# Swapping side chains in a nanobody against ARL15

The chosen site on ADP-ribosylation factor-like protein 15 (ARL15) posed a problem of mixed chemistry. Its β-strands and nearby loops placed hydrophobic side chains among acidic and basic ones, so a binder had to cover nonpolar surface while accommodating both kinds of charge.

Target sequence: MSEHMQLSLALCRIGLYTCFRALCCKGPPPPRPEYDVVCIGLTGAGKTSLLSRLCSEGSDGIVPTTGFSIKAVPFPNAILNVKELGGADNIKKYWSRYYQGSQGVVFVLDSASSDEELEAARNELHSALQHPQLCTLPFLILANHQDKPAARTTNQVKKYFELEPLARGKRWVLEGSSTDNLEAVKESFGQFISLLEDKDTEPARI

Starting nanobody: DVQLVESGGGLVQPGGSLRLSCAASESTISKYIMAWYRQGPGEQRELVAVIYLSGRTEYADSVKGRFTISRDNAKNMVYLLMSNLRPEDTAVYYCNRANGGPWGQGTQVTVSS

The predicted pose of the binder on its target:
Amino acid sequence: MSEHMQLSLALCRIGLYTCFRALCCKGPPPPRPEYDVVCIGLTGAGKTSLLSRLCSEGSDGIVPTTGFSIKAVPFPNAILNVKELGGADNIKKYWSRYYQGSQGVVFVLDSASSDEELEAARNELHSALQHPQLCTLPFLILANHQDKPAARTTNQVKKYFELEPLARGKRWVLEGSSTDNLEAVKESFGQFISLLEDKDTEPARI
Amino acid sequence: DVQLVESGGGLVQPGGSLRLSCAASESTISKYIMAWYRQGPGEQRELVAVIYLSGRTEYADSVKGRFTISRDNAKNMVYLLMSNLRPEDTAVYYCNRANGGPWGQGTQVTVSS
Repeated sequence: MSEHMQLSLALCRIGLYTCFRALCCKGPPPPRPEYDVVCIGLTGAGKTSLLSRLCSEGSDGIVPTTGFSIKAVPFPNAILNVKELGGADNIKKYWSRYYQGSQGVVFVLDSASSDEELEAARNELHSALQHPQLCTLPFLILANHQDKPAARTTNQVKKYFELEPLARGKRWVLEGSSTDNLEAVKESFGQFISLLEDKDTEPARI
Repeated sequence: DVQLVESGGGLVQPGGSLRLSCAASESTISKYIMAWYRQGPGEQRELVAVIYLSGRTEYADSVKGRFTISRDNAKNMVYLLMSNLRPEDTAVYYCNRANGGPWGQGTQVTVSS
């Protein structure tokens, strides 16, 4: 076999190997971007159940001794590192520690709760929307427990929480959610991820 | 269900080093954000280090620059390399998923002259 034929066969083998790896390789695309988000809301809003279902874990995890957990929630376009803060009021002093470095906020409320509980959720959301570390971040607001007969519509929640005047100029999404309709929840997170993609163009400042 | 076994603790002098290991059984840990925690005498358990799915790491301020968390998904292992140890690092060290789960027995690290 001539040297030219041997060289041609070697180059052909390299080309076939490269093509085969591109077609069959398990790792050619770059990793999905990761975004750090904080998930807040009062106890009983369904934060843990919703996040566990999105992760396909099957059961609620126990919140660690520090009063928070971190879940990796995969989506087609991104991985969200969700810092779920414990809903117990005794850990609120630690919340600002976990807000640092967050790129977005998921706020979960119980849309079927009593008026008193809903007002408490309103106060919590208003505080978050005005918090110095959160006020410039995109918000996903989930009016959870839409499967319950007492659930408020998103329009009722929007009016009750006075979101239009308070959230003017902010990037936010308000959607209904329930663990019974995870596809709708994933769509809501898709809209949120679109807001996160816009935010990651440049950090605010040093 | 994931069962985690910590090892590698011991008695060490100040300025010394230890490498803790966390062996997972029954299930792979490659899908989970993993963390090391510690609990000193009479204290609450505190988060020490976190390793994300991407391999990005975070540390408590008290250990930043001295501790390094790593993982080997093929061996189903998580590690904590502790350098320049101080007496205040004395604790039982635990590994767990960052989203919670059953605690193992932990491994004792004692730093004293």

All structures and outcomes were computed, not measured, with each swap judged by how a structure predictor scored the interface. Numbering is sequential along each chain and follows no antibody scheme. Each variant was made from the best design so far, called the reference. The first reference was the starting nanobody, which had no reliably predicted binding position.

## Ile33 to Leu

Changing the binder's Ile33 to Leu, in CDR1, gave a variant that was inferior by the score. The swap moved a branch point while preserving size and hydrophobicity. Neither design docked convincingly, so no contacts could explain the difference, and Ile33 stayed.

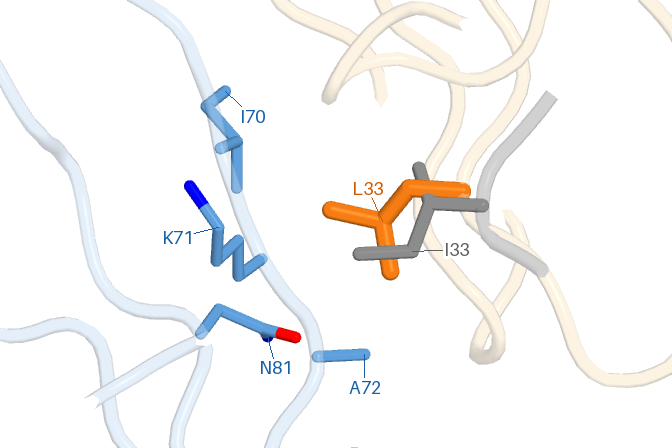
Ile33 to Leu, with the old side chain in gray, the new one in orange and target residues Ile70, Lys71, Ala72 and Asn81 in blue. These views use one predicted model apiece and draw its polar contacts as dashes; the text follows the consensus of the predictions, so the two can differ.

## Asn99 to Glu

Replacing Asn99 with Glu, in CDR3, was predicted to strengthen binding greatly. The nanobody now took up a defined position, with Glu99 making a backbone-to-backbone hydrogen bond to target Ile70 and resting against target Lys71. The nearby positive lysine may have favored an acid here, even though the target's Glu57 placed a like charge close by. This variant became the reference.

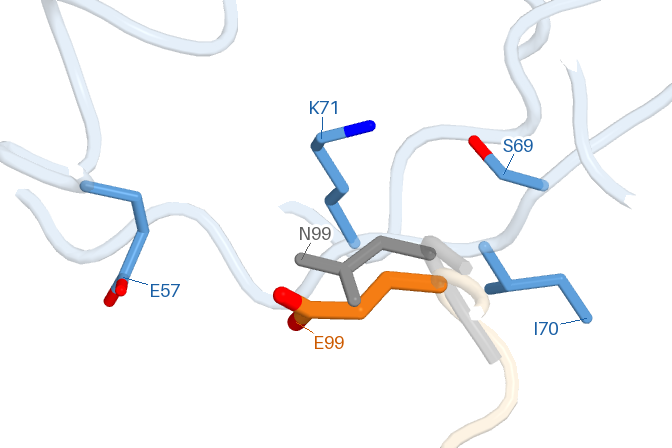
Asn99 to Glu, shown with target Glu57, Ser69, Ile70 and Lys71.

## Tyr52 to His

With Tyr52 changed to His in CDR2, the modelled interaction got much weaker. The tyrosine had lain against target Asn81, whereas the histidine variant had no dependable placement. A smaller, more polar ring perhaps covered that surface less well.

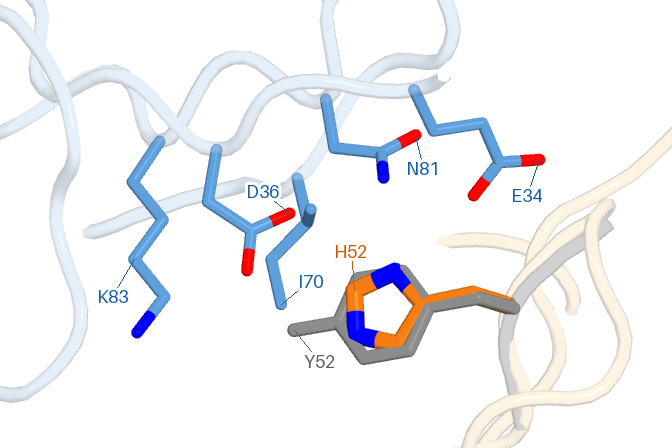
Tyr52 to His, overlaid on the reference pose with target Glu34, Asp36, Ile70, Asn81 and Lys83.

## Ile33 to Lys

The swap of Ile33 to Lys was far inferior by the score. In the reference, this isoleucine nestled against target Ile70, Ala72 and Asn81. With lysine, the complex became uncertain, plausibly because a flexible, charged chain suited that largely nonpolar patch poorly.

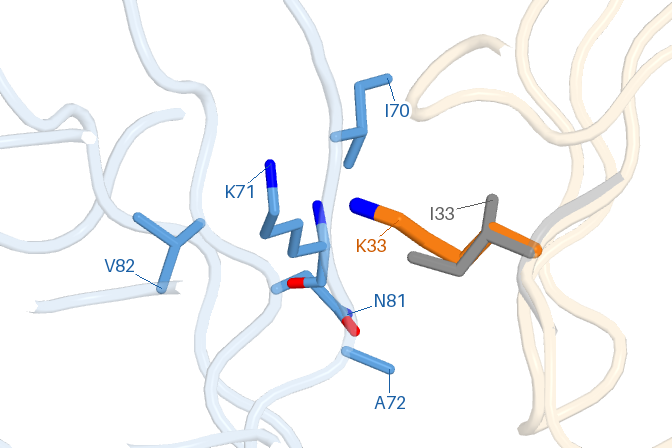
Ile33 to Lys, overlaid on the reference pose with target Ile70, Lys71, Ala72, Asn81 and Val82.

## Glu99 to Arg

Reversing the charge with Glu99 to Arg was predicted to weaken binding sharply. Arginine formed a salt bridge with target Glu57, replacing the like-charge pairing, but lost both the backbone hydrogen bond to target Ile70 and the contact with Lys71. Holding that strand apparently mattered more than satisfying the loop's acid, so Glu99 was kept.

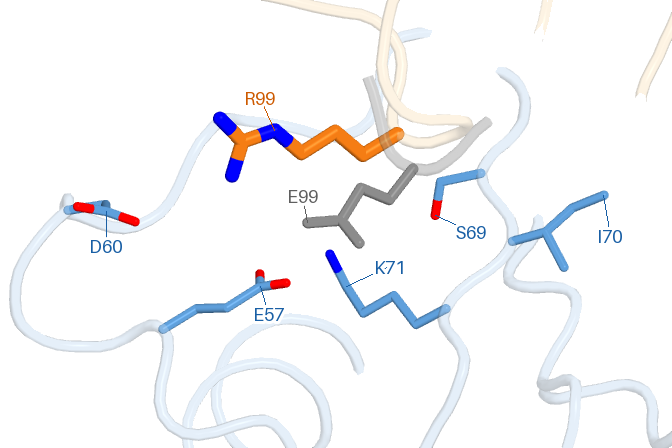
Glu99 to Arg, shown with target Glu57, Asp60, Ser69, Ile70 and Lys71.

## Leu53 to Pro

Leu53 to Pro, in CDR2, left the modelled interaction far weaker. Leucine had covered target Ala72 and Ile79, and no convincing arrangement remained without it. Proline has a shorter reach and constrains the backbone, either of which could have been responsible.

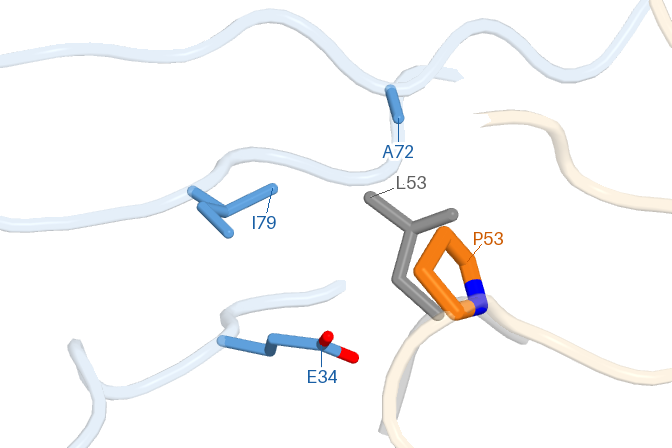
Leu53 to Pro, overlaid on the reference pose with target Glu34, Ala72 and Ile79.

## Ile33 to Leu, with Glu99 present

Ile33 to Leu, now made alongside Glu99, was far inferior to the reference by the score. Isoleucine's fit against target Ile70, Ala72 and Asn81 gave way to an uncertain complex. Since the two side chains are isomers, hydrophobicity alone seemed insufficient, and the branch next to the backbone may have mattered.

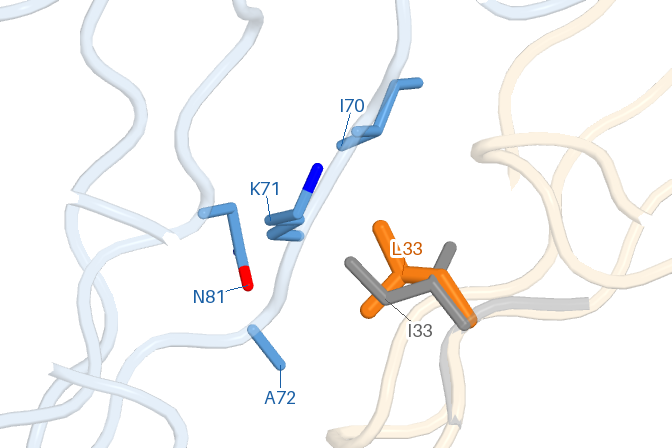
Ile33 to Leu in the Glu99 background, overlaid on the reference pose with target Ile70, Lys71, Ala72 and Asn81.

## Tyr52 to Asp

Exchanging Tyr52 for Asp was predicted to cause a large drop in binding strength. The ring that had met target Asn81 was gone, and the nanobody could not be placed with confidence. Together with the histidine result, this suggested a need for a broad aromatic surface, although the added negative charge might also have hurt.

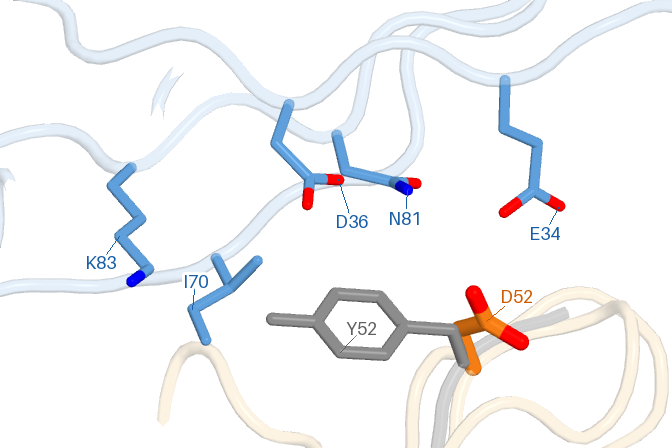
Tyr52 to Asp, overlaid on the reference pose with target Glu34, Asp36, Ile70, Asn81 and Lys83.

## Leu53 to Glu

The modelled interaction weakened greatly when Leu53 became Glu. A carboxylate replaced the hydrocarbon tip that had touched target Ala72 and Ile79, and no reliable docking emerged. Those nonpolar side chains probably offered little compensation for stripping water from a charge.

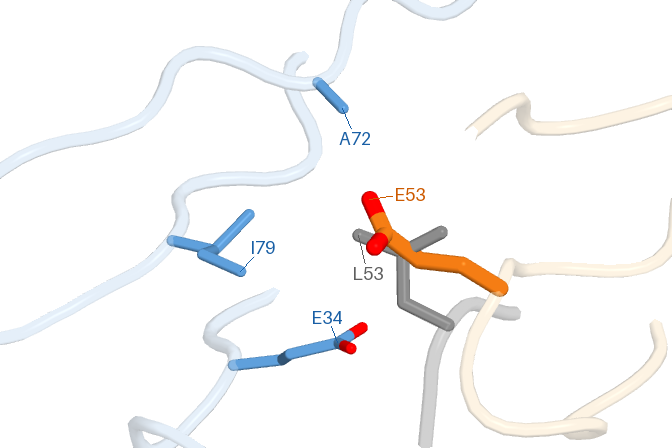
Leu53 to Glu, shown with target Glu34, Ala72 and Ile79.

## Ala98 to Gly

Trimming Ala98 to Gly, in CDR3, produced a variant far inferior by the score. Glycine preserved alanine's backbone hydrogen bond to target Ile70 but lost its packing against that residue. A new contact between binder Ile33 and target Lys71 did not make up the loss. The methyl group likely helped by filling space, by limiting loop flexibility, or both.

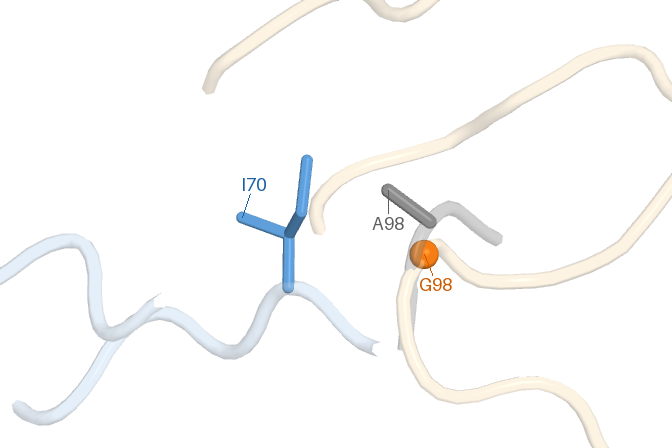
Ala98 to Gly, shown with target Ile70.

## Ile33 to Ser

Ile33 to Ser was predicted to weaken binding substantially, and it left the nanobody without a well-defined position. A small hydroxyl side chain presumably could not span target Ile70, Ala72 and Asn81 as isoleucine had. Like leucine and lysine, serine lacked isoleucine's branched shape near the backbone.

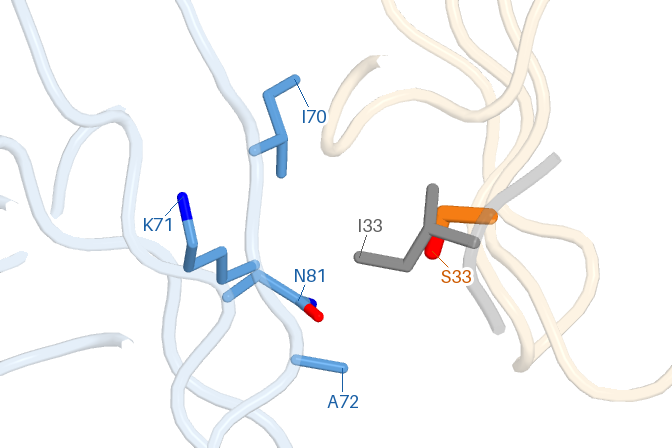
Ile33 to Ser, shown with target Ile70, Lys71, Ala72 and Asn81.

## Glu58 to Asp

Shortening Glu58 to Asp, in CDR2, left the modelled interaction essentially unchanged. Glutamate had sat near the like-charged Asp36 of the target, while aspartate made no consistent contact. Elsewhere, binder Arg56 gained a salt bridge with target Glu34, but binder Ile33 lost its contact with target Asn81, and binder Ala98 its packing on target Ile70. These changes may have cancelled out, and the reference retained Glu58.

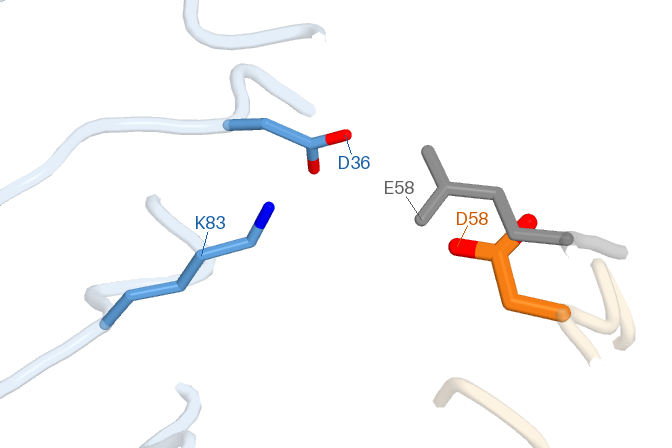
Glu58 to Asp, shown with target Asp36 and Lys83.

## Leu53 to Asn

By the score, Leu53 to Asn was greatly inferior. Leucine's contacts with target Ala72 and Ile79 were again replaced by an unresolved binding mode. Asparagine is neutral and roughly leucine-shaped, so the common thread with proline and glutamate appeared to be the loss of a projecting hydrophobic group.

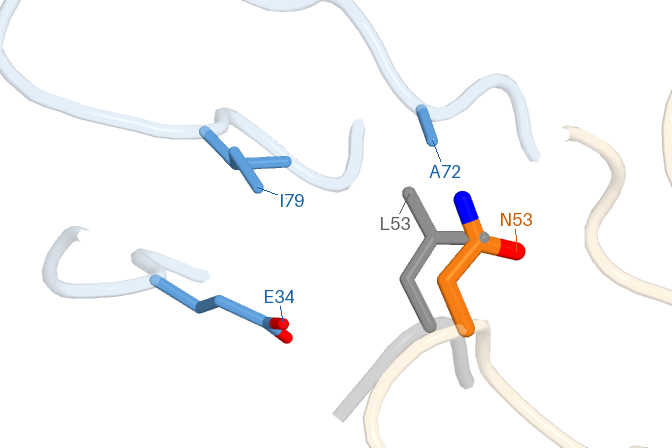
Leu53 to Asn, shown with target Glu34, Ala72 and Ile79.

## Ala98 to Tyr

Enlarging Ala98 to Tyr made the modelled interaction much weaker. Alanine had both hydrogen-bonded to and packed against target Ile70, but the tyrosine variant found no credible placement. The ring was probably too bulky where the two backbones met. With the glycine result, this pointed to a narrow size preference.

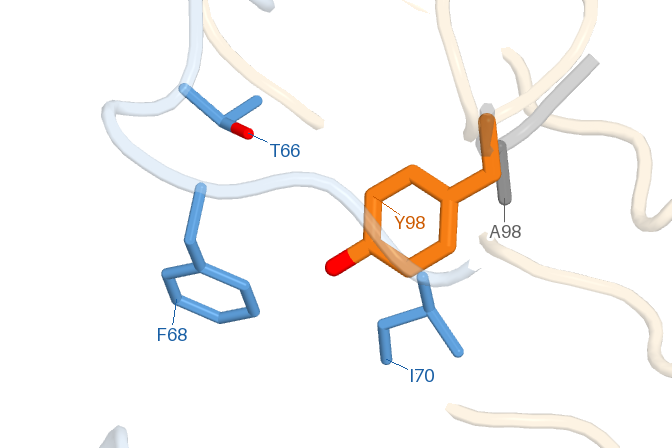
Ala98 to Tyr, shown with target Thr66, Phe68 and Ile70.

## Ser54 to Phe

Substituting Ser54 with Phe, in CDR2, was predicted to strengthen binding. Serine had made hydrogen bonds to target Glu34, including one involving the backbone. Phenylalanine gave these up and instead leaned on target Pro31, Glu34 and Ile79. The ring plausibly extended the nonpolar contact of neighboring binder Leu53, outweighing hydrogen bonds for which water could compete. The swap was carried forward.

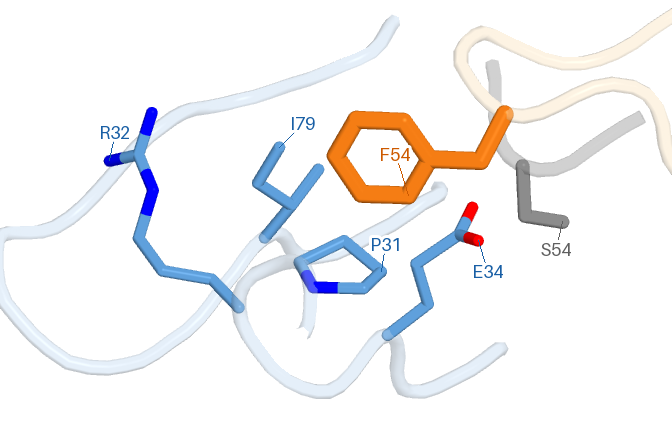
Ser54 to Phe, shown with target Pro31, Arg32, Glu34 and Ile79.

## The resulting design

The best design combined Asn99 to Glu with Ser54 to Phe. It was far superior to the starting nanobody by the score, although its interface was predicted with only moderate confidence.

Final nanobody: DVQLVESGGGLVQPGGSLRLSCAASESTISKYIMAWYRQGPGEQRELVAVIYLFGRTEYADSVKGRFTISRDNAKNMVYLLMSNLRPEDTAVYYCNRAEGGPWGQGTQVTVSS

In this model, binder Glu99 also formed a salt bridge with target Lys71. Among the binder positions never varied, Tyr32 hydrogen-bonded to target Glu57, Val50 touched target Ile70, and Arg56 paired with target Asp36.

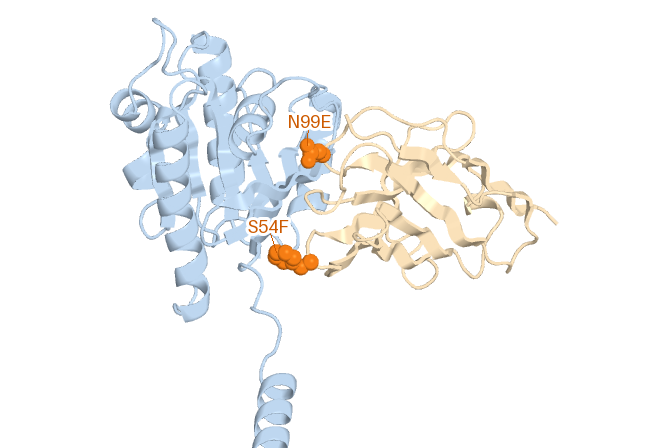
The final complex, with the target in pale blue, the binder in pale orange and the side chains that differ from the start as orange spheres.

## What the target favored

The predictions favored a binder that held the target's Ile70 backbone through CDR3 while covering the adjacent nonpolar surface. That meant a small alanine at binder position 98 and glutamate at 99, beside target Lys71. They also favored isoleucine at binder position 33 against target Ile70, Ala72 and Asn81, tyrosine at 52 against Asn81, leucine at 53 over Ala72 and Ile79, and phenylalanine at 54 reaching Pro31 and Ile79. Binder position 58 accepted either acid.

The predictions argued against polar or charged replacements at binder positions 33 and 53, leucine at 33, proline at 53, smaller polar residues at 52, and either glycine or a bulky ring at 98. They also disfavored arginine at 99, whose salt bridge to target Glu57 came with the loss of that position's hold on the strand.